The starting design is a 68-residue minibinder that lays its first and third helices against a largely helical target, an immunity protein 30 domain-containing protein from Clostridium intestinale. The structures and outcomes described here all come from computation, and none has been measured.

Target sequence: MESDIENIVNKIMNFKPRNDDWFELEEILEELYNSNRAVLGLEAMLRIYERYPDEDNDILWGMLHGIEGIENYEVKVIESIARTPSFFGILMINRMLNAKIYSIENMNLIDILKSVVDNPSATNYVKETANHFISI

Starting binder: RRERIERRGRRLFRFVKGEEYKMDPEQYEQEREVVEAIKEAIEDGDIDGVEERIEELKELDRELMNVR

In silico complex, binder last:
């Protein structure tokens, strides 16, 4: 059981789509959630967004919903954005704003989006998306 | 495939943070209603219904990117 969760998490950490095929990730995520220990995969899932910051597909939307079901996920999302801004990372910030959550542990969420716009490591797509979320 | 559609629907259904949701109740209520419809379609064995509701959720999620 302990080795099973470690194996699942390692598969997420090492996941790479082959020929833009993301369906293997969906299978790994099902294993994670069936384990009832999804919180142990939270960092690994966020690292996928960081590795593929411009990717937007149905599998990664499903992953977003799964992450949002993990208790206290918000702080980890902010830490992920500080490491490497990503489309789904800042999308989760926007979804928090739509839920009228404006700060997490005294970190202002609009300020986090602004920092993404000024971050030279962020892609143009992620910066444009952050600007959009600031302006609405 | 139909098996993948059903499995994807079950994962969305496991999004079970009811009273612990931190999002705007109105926005969250719309997504919750679609997720509950997915749950009912899975229980009924209605694979076409699962697929239809998954597409509905996708459209709703995209729309919510454009409003505060």
């Amino acid at each position: 059981m302990e080795s099973d969760i470690e194996n699942i998490v390692n598969k997420i950490m090492n996941f790479k789509p082959r020929n833009d095929d993301w369906f293997e990730l969906e299978e790994i995520l099902e294993e994670l959630y069936n384990s009832n220990r999804a919180v142990l995969g939270l960092e690994a899932m966020l690292r996928i967004y960081e590795r593929y910051p411009d990717e937007d597909n149905d599998i990664l939307w499903g992953m977003l919903h799964g992450i949002e079901g993990i208790e206290n996920y918000e702080v980890k999302v902010i830490e992920s954005i500080a490491r490497t801004p990503s489309f789904f990372g800042i999308l989760m910030i926007n979804r928090m704003l739509n839920a009228k959550i404006y700060s997490i542990e005294n970190m202002n969420l609009i300020d986090i989006l602004k920092s993404v716009v000024d971050n030279p490591s962020a892609t143009n797509y992620v910066k444009e998306t952050a600007n959009h979320f600031i302006s609405i | 495939r139909r098996e993948r559609i059903e499995r994807r629907g079950r994962r969305l259904f496991r999004f079970v943070k009811g009273e612990e949701y931190k999002m705007d109740p109105e926005q969250y209520e719309q997504e919750r209603e679609v997720v509950e419809a997915i749950k009912e379609a899975i229980e009924d064995g209605d694979i076409d219904g699962v697929e239809e509701r998954i597409e509905e959720l996708k459209e709703l999620d995209r729309e919510l990117m454009n409003v505060r």

In helix 1, the binder's R7, R8 and R11 form salt bridges with the target's E30, D58 and E26, respectively. In helix 3, its K58 and R62 pair with target D58 and D56, while M65 lies among target W61, F87, L91 and F133. A short tail, ending in R68, meets target N94 and N98. Each step mutates the best design so far, called the parent.

The first step, R8L+L57N+R62M, gives a variant predicted to bind far less strongly than the parent. Binder R8 and R62 pair with target D58 and D56, and neither leucine nor methionine can replace that charge. Position 57 only grazes target H65. The variant has no reliable placement on the target, so the lost salt bridges are suspects only.

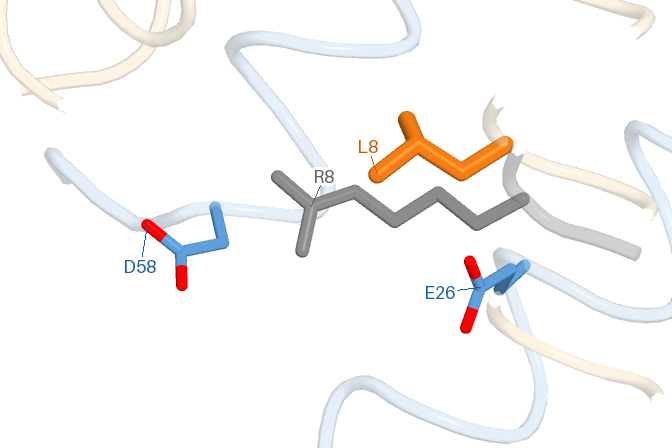
R8L near target E26 and D58, with the variant overlaid on the parent's pose; the old side chain is gray, the new one orange and the target's residues blue. Only one of the repeated predictions is pictured each time, with dashes for its possible hydrogen bonds; the description keeps to bonds found in a majority of the models.

In the R7P+L57V+V67A variant, predicted recognition of the target is much poorer. No dependable pose emerges. Proline cannot keep the salt bridge from binder R7 to target E30, and it also lacks the amide hydrogen that a helix needs. Either defect could matter, as could trimming L57 or the tail's V67.

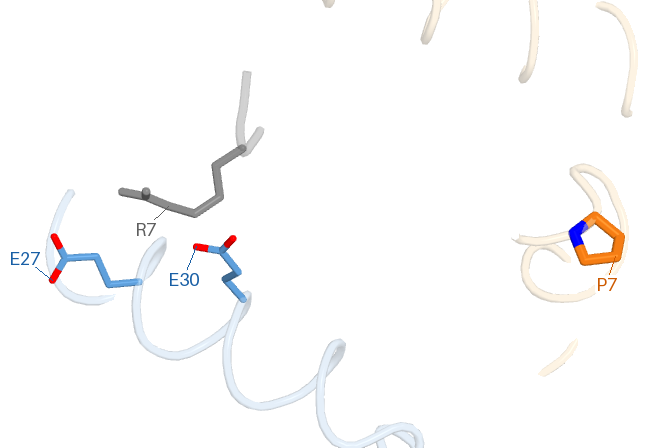
R7P near target E27 and E30, with the variant overlaid on the parent's pose.

Carrying F15N+N66D, the binder is expected to attach far less firmly. Its F15 brushes target H65 and G69, and its N66 hydrogen-bonds to target H132. The mutations remove a nonpolar ring from helix 1 and add a negative charge to helix 3, leaving the binding mode uncertain.

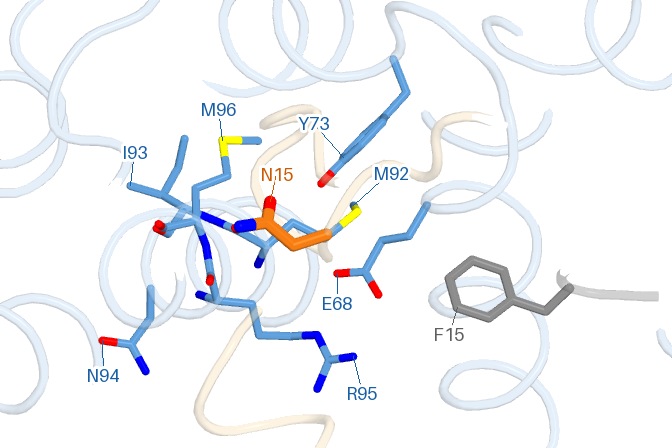
F15N with target E68, Y73 and M92 through M96, the variant overlaid on the parent's pose.

The F15N+V67T variant is predicted to lose affinity. It adopts a different pose, in which neither new residue keeps a steady contact, and the backbone hydrogen bond from binder position 67 to target N98 is gone. F15N is common to this step and the preceding one, though neither isolates it.

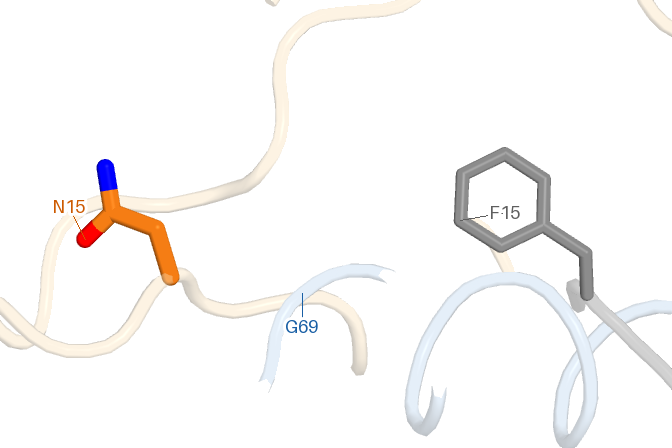
F15N near target G69, with the parent overlaid on the new pose.

On the modelled evidence, M65F+N66T+V67K is a large loss for binding. The binder's flexible M65 fits among three aromatic side chains and a leucine of the target, where a rigid ring may be hard to accommodate. The neighbors that hydrogen-bond to target H132 and N98 change too, and no clear pose remains to separate these effects.

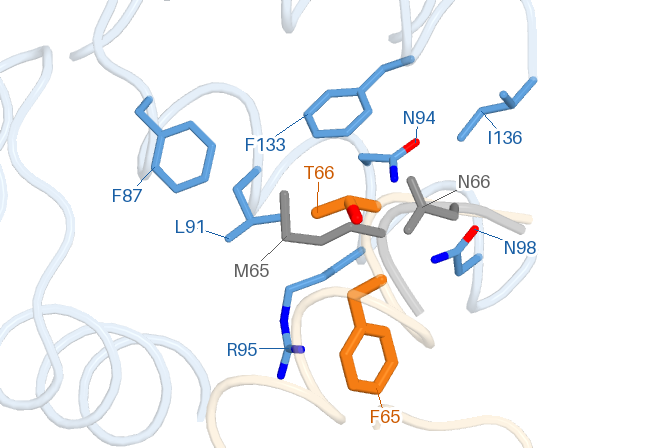
M65F and N66T among target F87, L91, N94, R95, N98, F133 and I136.

Once R4Q+M23E+K58L is introduced, the predicted interaction persists at about the same strength. Binder positions 4 and 23 give up their contacts, including one with target A99. L58 loses the salt bridge to target D58 but lies against that residue and W61. Elsewhere, binder R14 pairs with target E30 and binder F15 reaches target L29, so gains may offset losses. The parent is retained.

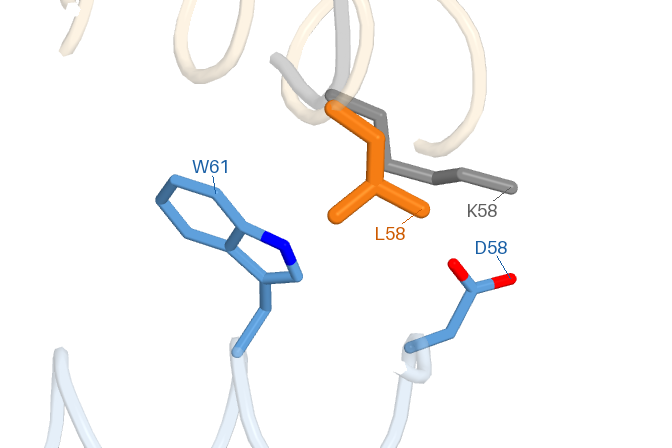
K58L beside target D58 and W61.

With E19S alone, the binder is predicted to bind much more strongly than the parent. Neither side chain at this helix 1 position has a steady target contact. Nearby, binder K22 gains a hydrogen bond to the backbone of target E68 and a contact with Y73, while the salt bridge from binder E31 to target R95 disappears. Removing a carboxylate may let the helix settle closer to an acidic surface. This variant becomes the parent.

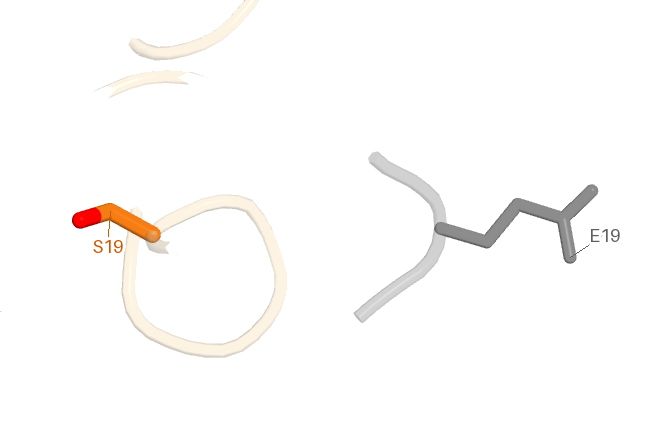
E19S, with the previous parent overlaid on the new pose and no target residue close enough to be drawn.

For M65I+R68G, computed recognition is far poorer. Binder R68 hydrogen-bonds to target N94, N98 and the F133 backbone, and rests against L97 and I136. Glycine has no side chain to do this work, while branched isoleucine may fit the M65 site badly. The variant cannot be placed reliably, and either mutation could be responsible.

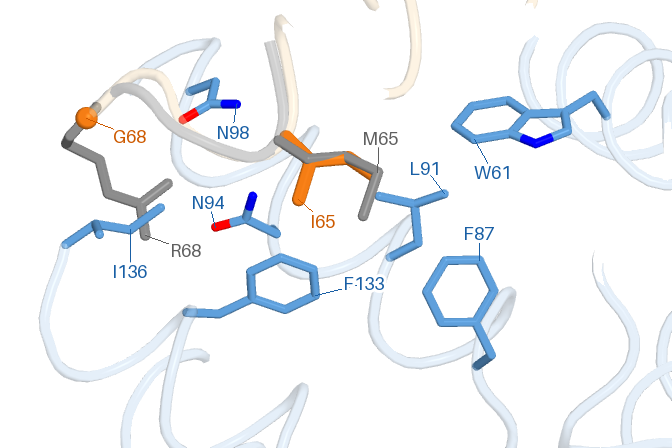
M65I and R68G with target W61, F87, L91, N94, N98, F133 and I136.

With V67T in its tail, the binder is expected to attach less firmly. Threonine resembles valine in shape, with a hydroxyl in place of one methyl, and the backbone hydrogen bond to target N98 survives. The contacts do not explain the loss, but this single mutation suggests a preference for the nonpolar side chain.

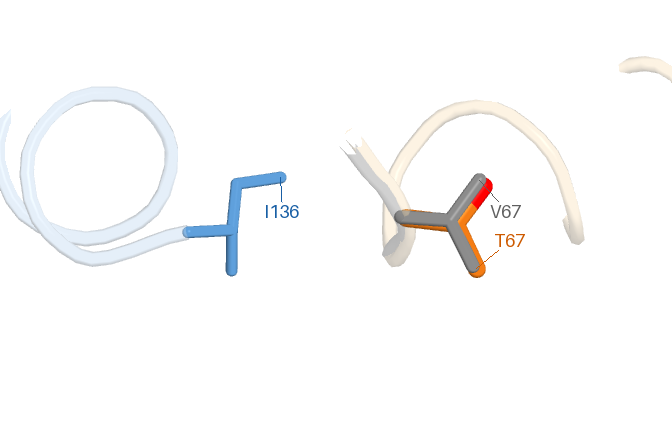
V67T near target I136.

The R7L+F15R+R68Y variant is predicted to lose much of the parent's affinity. In this parent, binder R7 only skims target E27 and E30, but F15 now sits against target Y33, H65 and G66, a close fit that may not suit a long cation. Tyrosine at 68 cannot offer arginine's array of hydrogen-bond donors. The pose is unresolved.

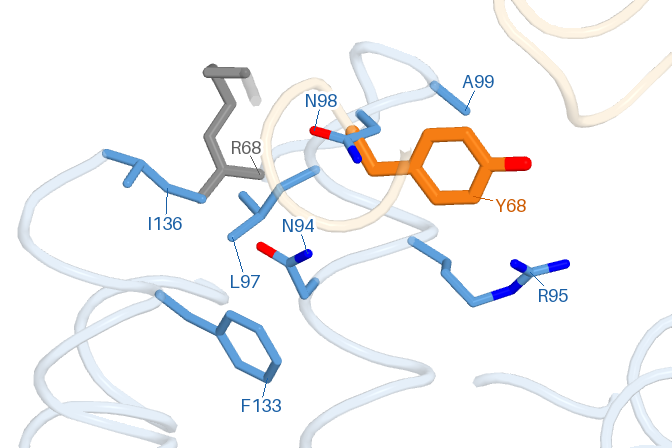
R68Y with target N94, R95, L97, N98, A99, F133 and I136, the variant overlaid on the parent's pose.

Judged by the predictions, F15L+V16I+R68I is a severe loss for binding. The first two mutations keep nonpolar side chains near target H65, whereas the third removes every side-chain hydrogen bond of binder R68. Again no trustworthy pose results. Glycine, tyrosine and isoleucine at 68 all accompany large losses, which points to the arginine, although it is never changed alone.

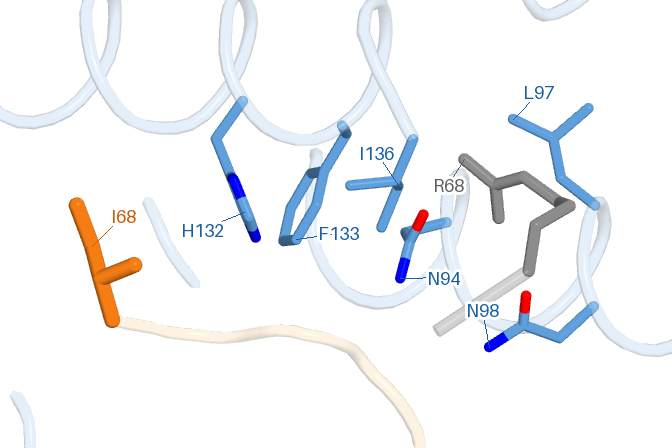
R68I with target N94, L97, N98, H132, F133 and I136, the variant overlaid on the parent's pose.

Once F15Q+G18K+R62K is introduced, the modelled interaction strengthens. Binder Q15 keeps contact with target H65 and G66 but leaves Y33, which binder R11 now reaches. K18 just grazes target G69, and K62 preserves both the salt bridge to target D56 and the contact with W61. Binder V16 also closes on target H65. The gain may come from a better-seated helix 1, and all three mutations are carried forward.

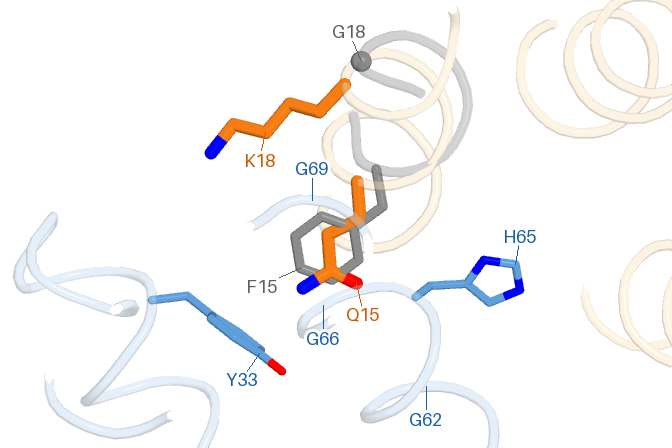
F15Q and G18K near target Y33, G62, H65, G66 and G69.

The R8K variant appears, in the prediction, to bind far less strongly than the parent. Both side chains at binder position 8 form a salt bridge with target E26, so charge alone is not enough. Binder V16 loses target H65 and binder K58 loses target W61, although other contacts appear, including the bridge from binder E31 to target R95. Arginine's broad, flat guanidinium may hold the helices in a position that lysine cannot.

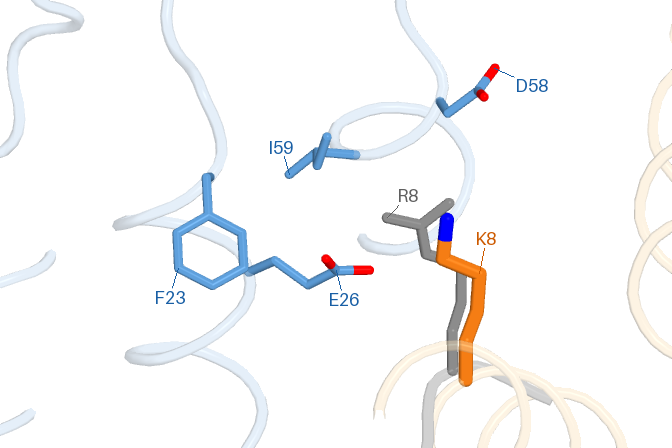
R8K among target F23, E26, D58 and I59.

In the M23L+N66D variant, predicted recognition is poorer. Binder L23, in a loop, makes fuller contact with target A99, and D66 still hydrogen-bonds to target H132. The losses lie elsewhere: binder R7, K22 and K58 give up contacts with target E30, E68 and W61, respectively. Sound local contacts can thus coexist with a less favorable overall fit.

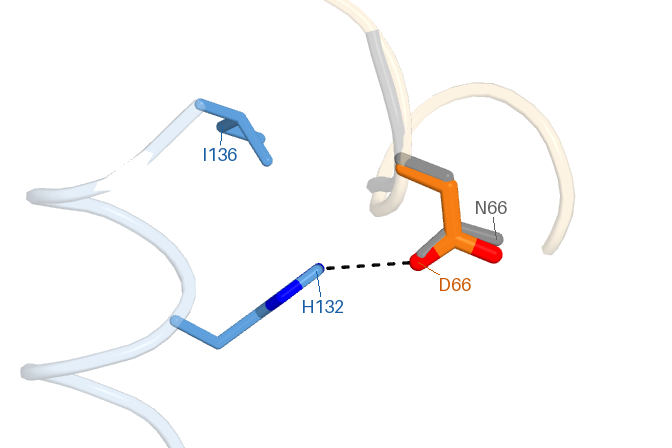
N66D beside target H132 and I136.

Carrying R7H+K22I, the binder is expected to attach much less firmly. Its H7 still touches target E30 but lacks arginine's salt bridge to E27. I22 trades hydrogen bonds to the backbone of target E68 and I70 for contacts with G69, I70 and E71. Binder D24 also loses its bridge to target K100. The added packing seems not to repay the lost polar interactions.

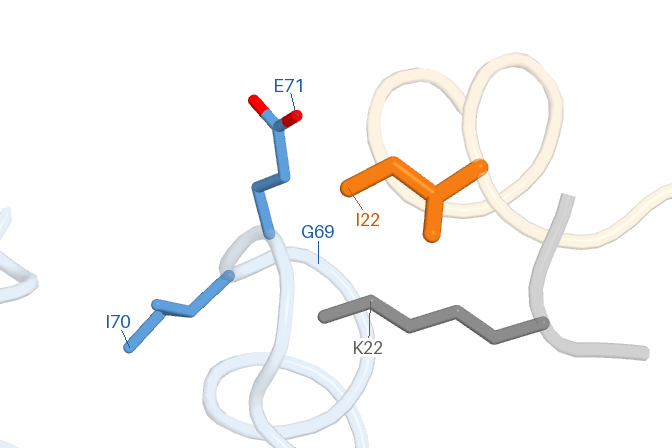
K22I beside target G69, I70 and E71, with the parent overlaid on the new pose.

The Q15N+V67T variant is predicted to lose affinity. The shorter amide at binder position 15 still meets target H65 and G66, and T67 keeps its backbone bond to target N98, but contacts with target Y33, W61 and K100 lapse elsewhere. V67T is unfavorable by itself in an earlier parent, so Q15N need not be the cause.

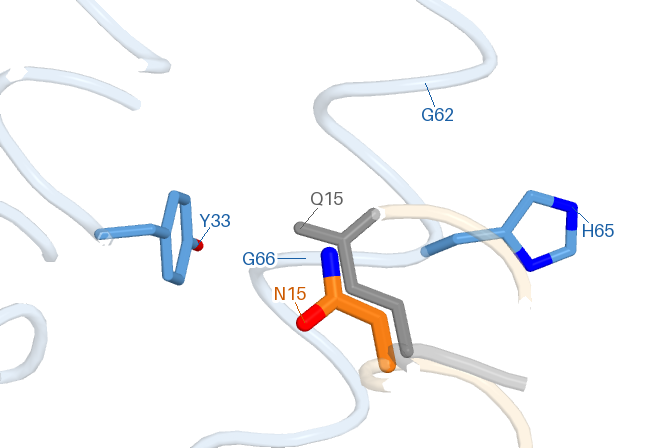
Q15N near target Y33, G62, H65 and G66.

As modelled, K62R+L64Y makes little difference to binding. Either cation at binder position 62 pairs with target D56 and lies against W61. Position 64 bonds to target N98 through its backbone, which plausibly explains why a tyrosine is tolerated. The parent stays as it is.

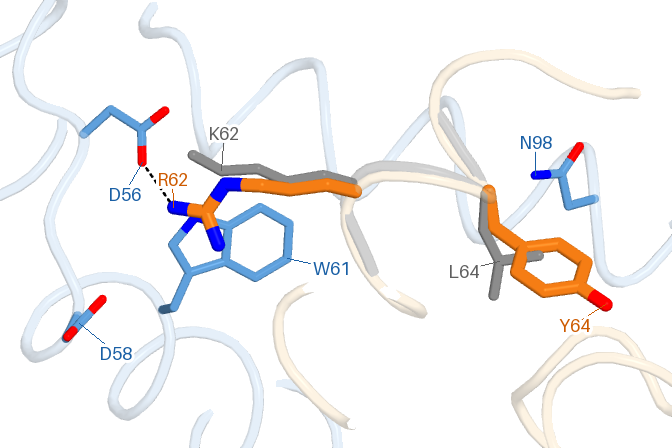
K62R and L64Y with target D56, D58, W61 and N98.

Once K18F+K22L is introduced, the predicted interaction strengthens. Where binder K18 only grazes target G69, F18 covers it and reaches Y33; a glycine, having no side chain, leaves room for a flat ring. L22 gives up lysine's hydrogen bonds and rests against target E68. Salt bridges also reshuffle, with binder R4 and R7 gaining target D21 and E30 as R8 and R11 lose bridges to E26 and E30, respectively. Both mutations are kept, and their contributions cannot be separated.

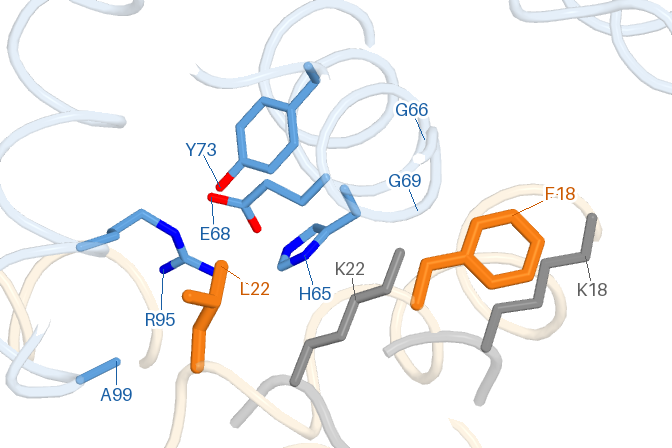
K18F and K22L with target H65, G66, E68, G69, Y73, R95 and A99, the previous parent overlaid on the new pose.

This last variant is the best design overall. It differs from the start by F15Q+G18F+E19S+K22L+R62K and is predicted to bind far more strongly, in a well-defined pose. Here binder S19 hydrogen-bonds to target H65 and E68.

Final binder: RRERIERRGRRLFRQVKFSEYLMDPEQYEQEREVVEAIKEAIEDGDIDGVEERIEELKELDKELMNVR

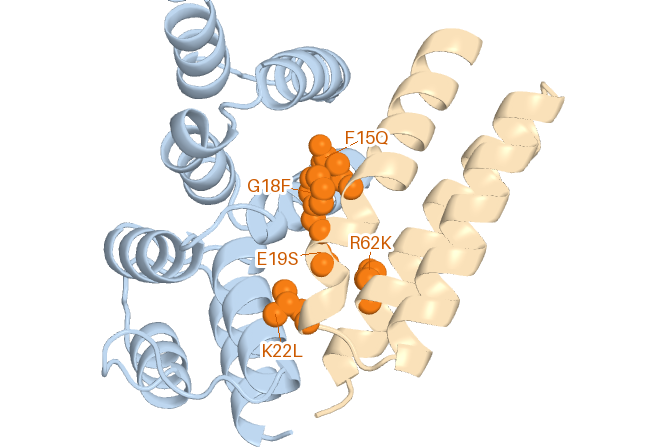
The final complex, with the target pale blue, the binder pale orange and the side chains that differ from the start as orange spheres.

Against this target, the predictions favor positive charge along the acidic surface. Binder arginines 4, 7, 8 and 11 serve target D21, E26, E27, E30 and D58, and position 8 wants arginine in particular. Either lysine or arginine suits position 62, facing target D56 and W61. Farther along helix 1, the favored combination is glutamine at 15, an aromatic ring at 18 over target Y33 and G69, a small neutral serine at 19 and leucine at 22. Of these, only serine is tested alone.

At the binder's C-terminal end, the predictions favor methionine at 65 in the target's aromatic pocket, asparagine at 66 beside target H132, valine at 67, and arginine at 68 to engage target N94 and N98. They argue against glutamate at 19, lysine at 8 and threonine at 67, and, on the weaker evidence of combined mutations, against proline in helix 1 or replacing M65 or R68.